# Side-chain changes in a minibinder against 7,8-dihydroneopterin aldolase

The target was 7,8-dihydroneopterin aldolase from Bacteroidota.

Target sequence: MTSRIAIQNMQFHGFHGCLPEEAVIGTTYTVCVEFVFDIKTAAHNDSLEDTIDYGEVFDICKTVMLQRQKLIETVACKMFESLKKRFVMAQSIQLKLCKWHPPIDGPVEQACIILNT

Starting binder sequence: DDEEEEREFIRRSFKFLLKLIRLPLRRIVRIIEDAIDEEDDDDDDDDDDLERVMRAIIQELRQMKRYIKNFLKYVEKMEKEEKKRKKKKKHQ

Backbone model:
């Protein structure tokens, strides 16, 4: 059995970006995290200690989001490394960080960074 | 001068705010248009559909509220700092 654990569309308000007005107003960011992780032991024992804690994933992402950066690439990389350090039991990790309404001349809804192990 | 730069920054920030608000407004319009089109169908579970529509609209409105709140906090900060500068110059 191959299994995945996904935490989808975690929403944050952040102040990242190179423009000064972004540091004042901020915008919405969404984070999706997916782990390839064998759930057999956790399902057998019915134990939170044997699985990936969704709340802990959210708290890690929140902590990184609170530190303003100029580049969303930096935010994504810091978040990804923190998740890798904490969840060594995951076979692989995918992170998708999207910035709402990037300051682009044109009708662009989101700019996203996608990282995989 | 510093006052002109502050005024220009506030103007740029307001334009940025308007850009941020435009998309939630378009989504709200689309949510309502879709709900009107579905109302013409013969459906039996209107209570769940109405609650879903209203929650989606509230989510978009909360997003707009957050953007406006952050801009207004900045404007209030600048007005307070302007009052401090005028008081210092008056006492020199």
């Amino acid at each position: 059995m191959t299994s995945r654990i996904a935490i989808q569309n975690m929403q944050f308000h952040g102040f990242h970006g190179c423009l000064p007005e972004e540091a004042v107003i901020g915008t919405t960011y969404t984070v999706c995290v997916e782990f390839v992780f064998d759930i057999k032991t956790a399902a057998h024992n019915d134990s939170l200690e044997d699985t990936i804690d969704y709340g802990e994933v959210f708290d890690i992402c929140k902590t990184v989001m609170l530190q303003r950066q100029k580049l969303i690439e930096t935010v994504a990389c810091k978040m990804f490394e923190s998740l890798k350090k904490r969840f060594v039991m995951a076979q692989s990790i995918q992170l998708k960080l999207c910035k709402w309404h990037p300051p682009i001349d044109g009708p662009v809804e989101q700019a996203c960074i996608i990282l995989n192990t | 001068d510093d006052e002109e730069e502050e005024r220009e920054f506030i103007r740029r920030s307001f334009k940025f705010l308007l850009k941020l608000i435009r998309l939630p407004l378009r989504r709200i319009v689309r949510i309502i248009e879709d709900a009107i089109d579905e109302e013409d169908d013969d459906d039996d579970d209107d209570d769940d559909d109405l609650e879903r529509v209203m929650r989606a609209i509230i989510q978009e409105l909360r997003q707009m509220k957050r953007y406006i709140k952050n801009f207004l906090k900045y404007v209030e900060k600048m007005e307070k700092e302007e009052k401090k500068r005028k008081k210092k110059k008056k006492h020199q």

All structures and outcomes below were computed, and none was confirmed by experiment.

## 1. K19R

K19R, in the binder's first helix, left the ranking about the same, and the starting design remained the incumbent. Lys19 had rested against target His101, whereas arginine only grazed target Pro103 and Ile104. Both side chains are long, flexible and positively charged, which may explain why the exchange mattered little.

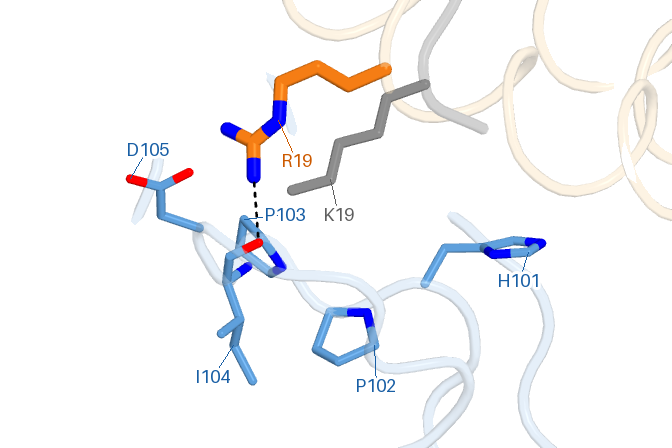
K19R beside target His101, Pro103 and Ile104, with the old side chain in gray, the new one in orange and target residues in blue. Here and below, any dashes link polar atoms that lie close in one sampled model; a bond that most other predictions lack is treated as absent in the text.

## 2. Y67Q

With Y67Q in the second helix, the design ranked higher and became the incumbent. Tyrosine had lain against target His13 and Thr27 and hydrogen-bonded to Thr28. Glutamine instead contacted target Ile25 and bonded to the Gly26 backbone. Binder Phe16, Leu17 and Gln59 gained contacts with target Leu19, Ile25 and Trp100, respectively, while binder Phe71 left Ile25. The slimmer amide may have let both helices settle more favorably.

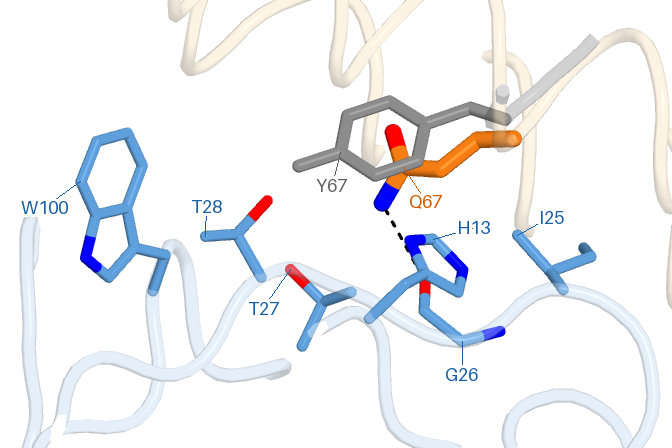
Y67Q with target His13, Ile25, Gly26, Thr27 and Thr28.

## 3. S13T and R27S

S13T and R27S, both in the first helix, were predicted to be tolerated, with no clear gain, and were not kept. Threonine's extra methyl group turned marginal contact into packing against target Glu21, Val24 and Ile25. Ser27 gave up arginine's salt bridge to target Glu109 and only brushed His101. A gain may have offset a loss, or both effects may have been small.

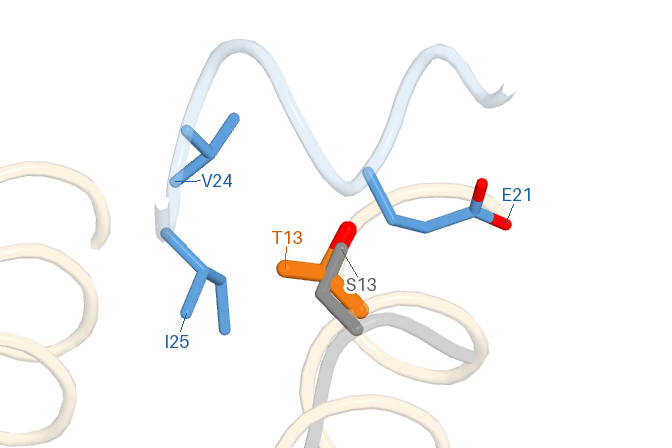
S13T with target Glu21, Val24 and Ile25.

## 4. N70D

N70D, in the second helix, ranked far lower and was discarded. Asn70 had hydrogen-bonded to target His13 and the Ile25 backbone while lying against Phe15 and Ile25. The variant could not be placed reliably on the target. Aspartate has nearly the same shape, so the likely causes were the missing amide donor and a charge introduced beside hydrophobic residues.

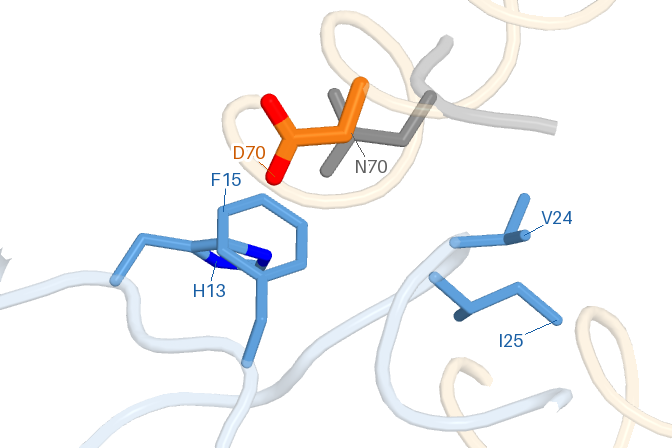
N70D, superimposed on the earlier design's pose, with target His13, Phe15, Val24 and Ile25.

## 5. Q63N

Shortening a second-helix side chain through Q63N was predicted to stabilize the complex greatly, and this variant became the incumbent. Gln63 had hydrogen-bonded to target Thr27 and Thr28. Asparagine bonded to both the side chain and backbone of Thr28 and nestled against Trp100. Binder Gln67 picked up a bond to Thr27, and binder Leu23 moved from target His101 to Pro107. The shorter amide apparently matched the spacing of this target strand better.

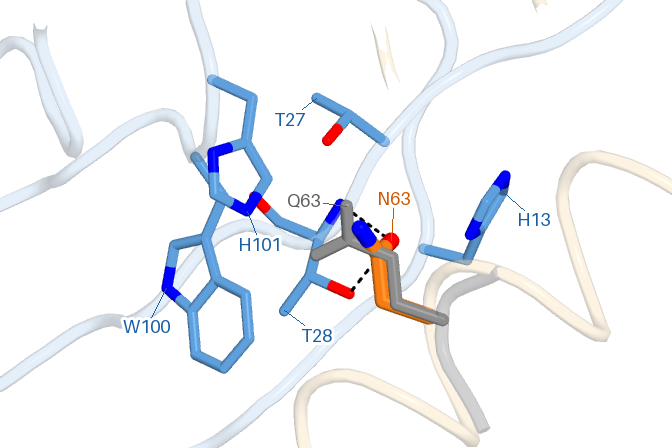
Q63N with target Thr27, Thr28 and Trp100.

## 6. Q67Y

Predicted binding was much weaker after Q67Y restored the original tyrosine, so glutamine stayed. The ring returned to target His13, Thr27 and Thr28, at the expense of glutamine's contact with Ile25 and bonds to Gly26 and Thr27. Despite some new contacts nearby, binder Phe16, Leu17 and Leu23 lost target Pro103, Ile25 and Pro107, respectively. As in round 2, tyrosine's bulk seemed to compromise the first helix's fit.

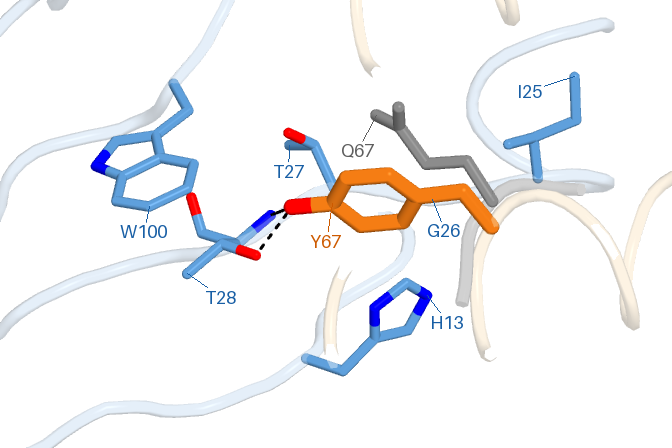
Q67Y with target His13, Ile25, Gly26, Thr27 and Thr28.

## 7. R27A and Q59G

R27A in the first helix and Q59G in the second were together predicted to be highly damaging and were dropped. The truncations removed Arg27's salt bridge to target Glu109 and most of Gln59's contact with target Trp100, although binder Arg30 took over the pairing with Glu109. Glycine may also have loosened the helix. Neither change could be blamed individually.

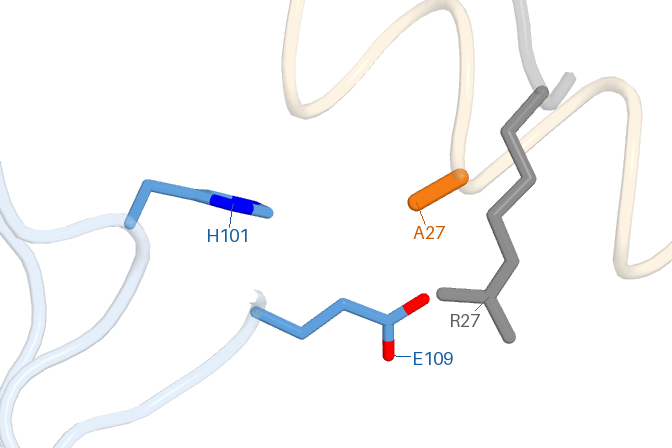
R27A with target His101 and Glu109.

## 8. Y74K

The second-helix change Y74K ranked far below the incumbent and was set aside. Tyr74 had covered target Val24, and the lysine variant yielded no dependable model of the complex. A flexible, charged chain was probably a poor substitute for a broad ring over this hydrophobic side chain.

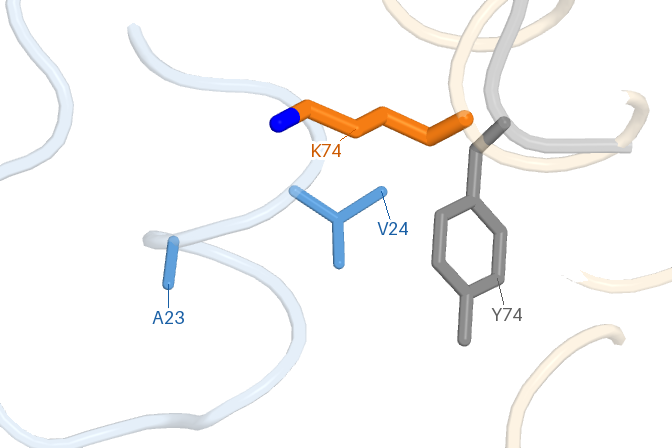
Y74K with target Ala23 and Val24.

## 9. R12L

R12L, in the first helix, was predicted to destabilize the complex severely and was not retained. Arg12 had formed a salt bridge with target Glu21, which leucine scarcely reached. Binder Glu60 also lost contact with target Trp100. The result suggested that charge pairing helped anchor this end of the helix.

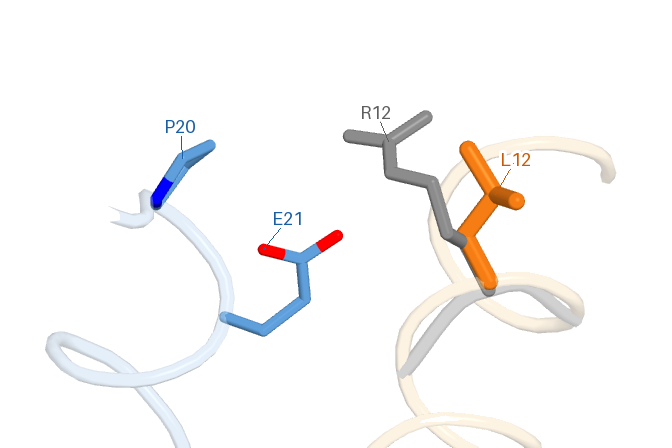
R12L with target Pro20 and Glu21.

## 10. F9M and L17Y

Combining F9M and L17Y in the first helix gave much weaker predicted binding, and the incumbent stood. Phe9 had lain across target Pro20, Glu21 and Val24, and Leu17 against Ile25. The variant's position on the target was uncertain. Methionine lacks the flat ring and tyrosine may have crowded Ile25, but their effects were not separated.

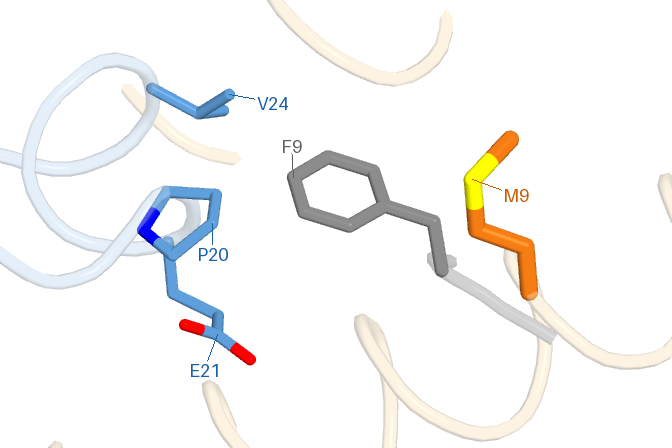
F9M, overlaid on the earlier design's pose, with target Pro20, Glu21 and Val24.

## 11. R12D

Reversing the charge with R12D ranked far lower, so Arg12 was kept. Aspartate replaced the salt bridge with a negative charge close to target Glu21. Repulsion may have contributed, but neutral leucine had also fared badly, making loss of the positive partner the simplest shared explanation.

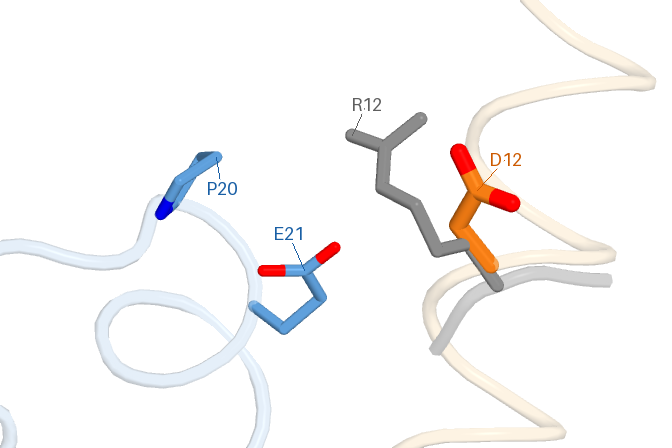
R12D with target Pro20 and Glu21.

## 12. E60L

E60L, in the second helix, was predicted to be damaging and was not adopted. Glu60 had leaned on target Trp100 and hydrogen-bonded to His101, whereas leucine made no persistent target contact. Binder Asn63 also lost its bond to the Thr28 backbone, although binder Gln59 gained one to target Gln11. Even beside aromatic residues, a polar tip appeared more useful than added hydrophobicity.

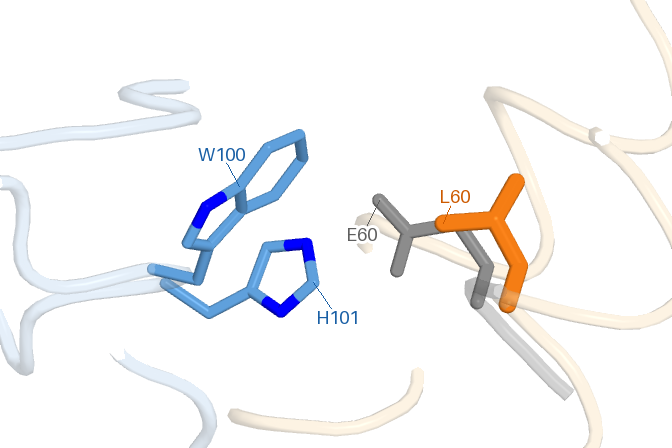
E60L with target Trp100 and His101.

## 13. S13D and F16N

The first-helix pair S13D and F16N ranked far lower and was rejected. Ser13 had made only slight contact, but Phe16 had spanned target Leu19, Glu21, Glu22, Ile25 and Pro103. No trustworthy binding arrangement emerged. Losing the ring and placing an acid near target Glu21 were both plausible causes.

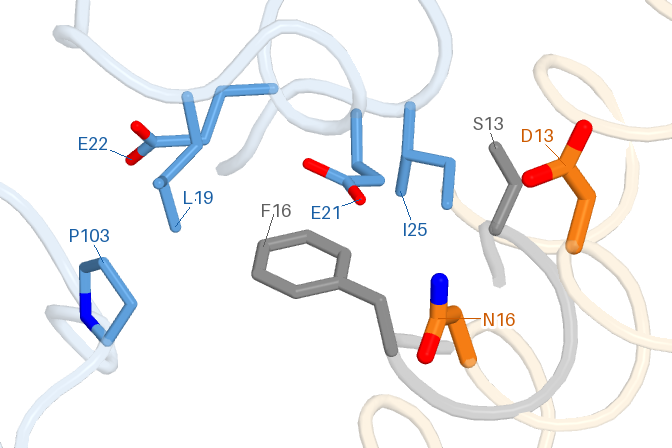
F16N and S13D, laid over the earlier design's pose, with target Leu19, Glu21, Glu22, Ile25 and Pro103.

## 14. R27Y

Predicted binding fell sharply with R27Y in the first helix, leaving the incumbent in place. Tyrosine exchanged the Glu109 salt bridge for packing against target Trp100, His101 and Glu109. Binder Arg30 again paired with Glu109, but binder Gln59 and Glu60 both lost Trp100. Because serine had been tolerated here alongside S13T in an earlier background, disruption of neighboring contacts may have mattered as much as the lost charge.

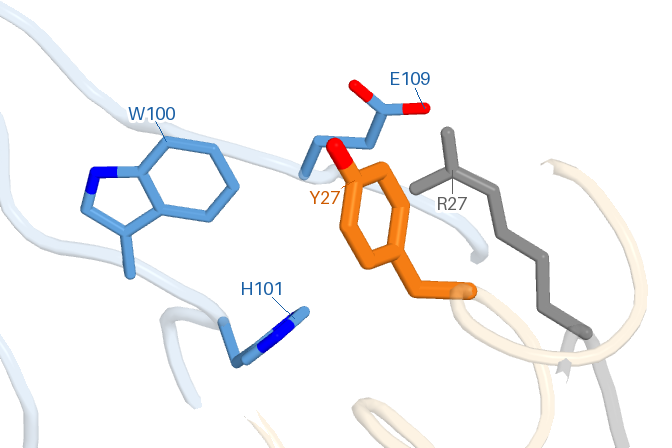
R27Y with target Trp100, His101 and Glu109.

## 15. L17Y and R66Q

L17Y in the first helix, combined with R66Q in the second, was predicted to be very damaging and was not carried forward. Leu17 had contacted target Ile25, and Arg66 had rested on target His13. The variant's contacts could not be assigned with confidence. Sharing L17Y with round 10 cast suspicion on the larger ring, without isolating it.

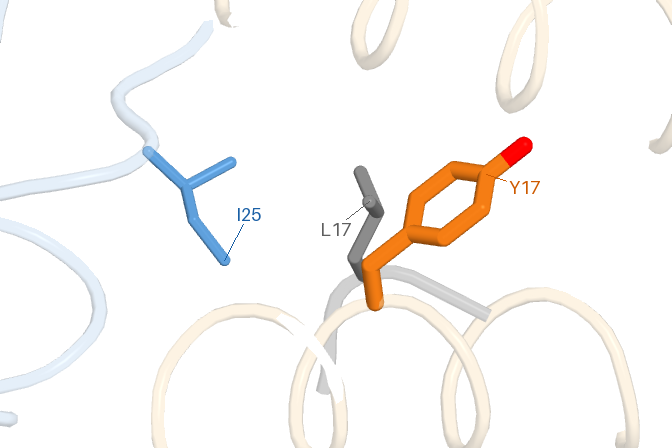
L17Y with target Ile25.

## 16. F9R and R27A

Together, the first-helix changes F9R and R27A ranked far beneath the incumbent and were discarded. They removed the ring that had covered target Pro20 and Val24, along with Arg27's salt bridge to target Glu109. The complex was not reliably modelled, and weakened contacts at either site could have been responsible.

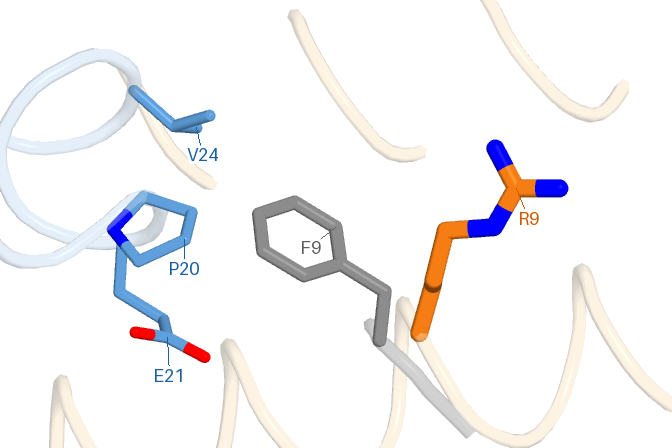
F9R with target Pro20, Glu21 and Val24.

## 17. S13P and L17F

S13P and L17F were predicted to destabilize the complex strongly, and neither was kept. Both first-helix positions had faced target Ile25, and the variant found no well-defined placement. Proline lacks the backbone NH that a helix normally uses, while phenylalanine again put a ring where leucine had fitted. Either could have disturbed the interface.

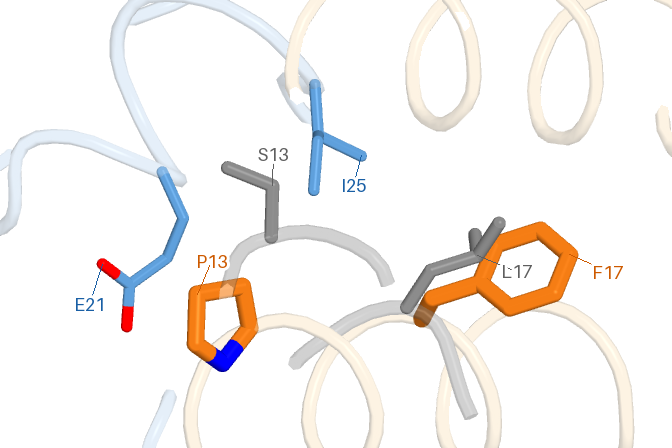
S13P and L17F with target Glu21 and Ile25.

## 18. P24N

P24N, in the first helix, was predicted to be advantageous and gave a new incumbent. Proline had simply abutted target His101, whereas asparagine hydrogen-bonded to it. Binder Leu23 shifted from target Pro107 to His101, binder Arg27 also met His101, and binder Arg30 formed a salt bridge with Glu109. The new bond, a more regular helix, or both may explain the gain.

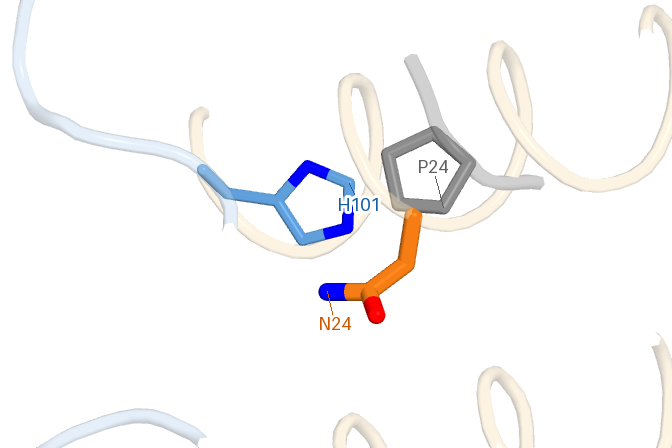
P24N with target His101.

## 19. L20Q and L23K

Predicted binding was stronger with L20Q and L23K in the first helix, and both were adopted. Leu20 had only skimmed the target, whereas glutamine hydrogen-bonded to the His101 backbone. Lysine preserved leucine's contact with target His101 and added bonds to the Ile104 and Gly106 backbone, although binder Gln67 lost its bond to Thr27. Long side chains with hydrogen-bond donors probably suited this loop's exposed carbonyls, but the credit belonged to the pair.

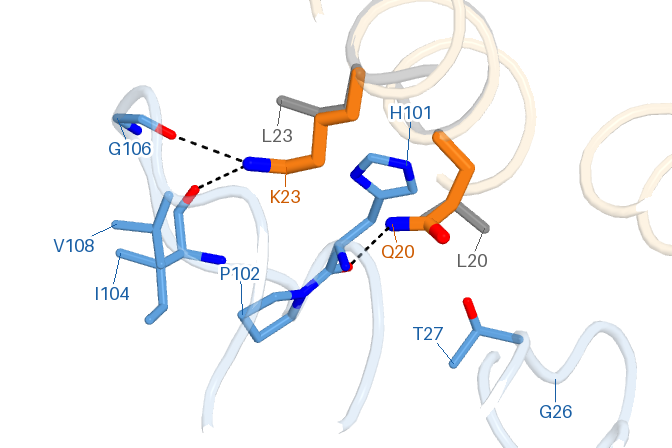
L23K and L20Q with target His101, Ile104 and Gly106.

## The final design and the target's preferences

The best design carried L20Q, L23K, P24N, Q63N and Y67Q. It ranked far higher than the start, and its interface was predicted with confidence.

Final binder sequence: DDEEEEREFIRRSFKFLLKQIRKNLRRIVRIIEDAIDEEDDDDDDDDDDLERVMRAIIQELRNMKRQIKNFLKYVEKMEKEEKKRKKKKKHQ

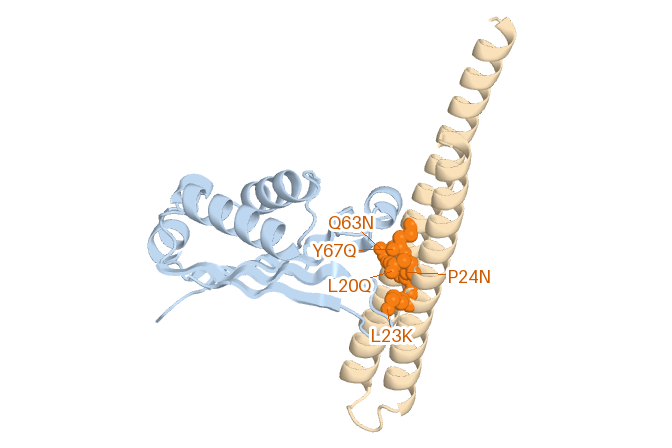
The final complex, with the target in pale blue, the binder in pale orange and side chains that differ from the start as orange spheres.

Around target Leu19 to Ile25, the predictions favor hydrophobic cover from binder Phe9, Phe16, Leu17 and Tyr74, with Arg12 paired to target Glu21. Of these, only Arg12 and Tyr74 were changed alone, so support for the others is less direct.

Along target His13 and Ile25 to Thr28, they favor neutral amides of the right length that can reach the backbone: binder Asn63, Gln67 and Asn70.

Around target Trp100 to Glu109, they favor polar side chains: binder Glu60 at Trp100 and His101, Gln20 and Lys23 along the loop backbone, and Arg27, joined by Arg30, at Glu109. Asparagine is preferred to proline at binder position 24, although its bond to His101 was not evident in the final model.

The predictions argue against tyrosine at binder positions 27 and 67, aspartate at 12 and 70, leucine at 12 and 60, and lysine at 74. More tentatively, they disfavor aromatic rings at position 17 and removing those at 9 and 16.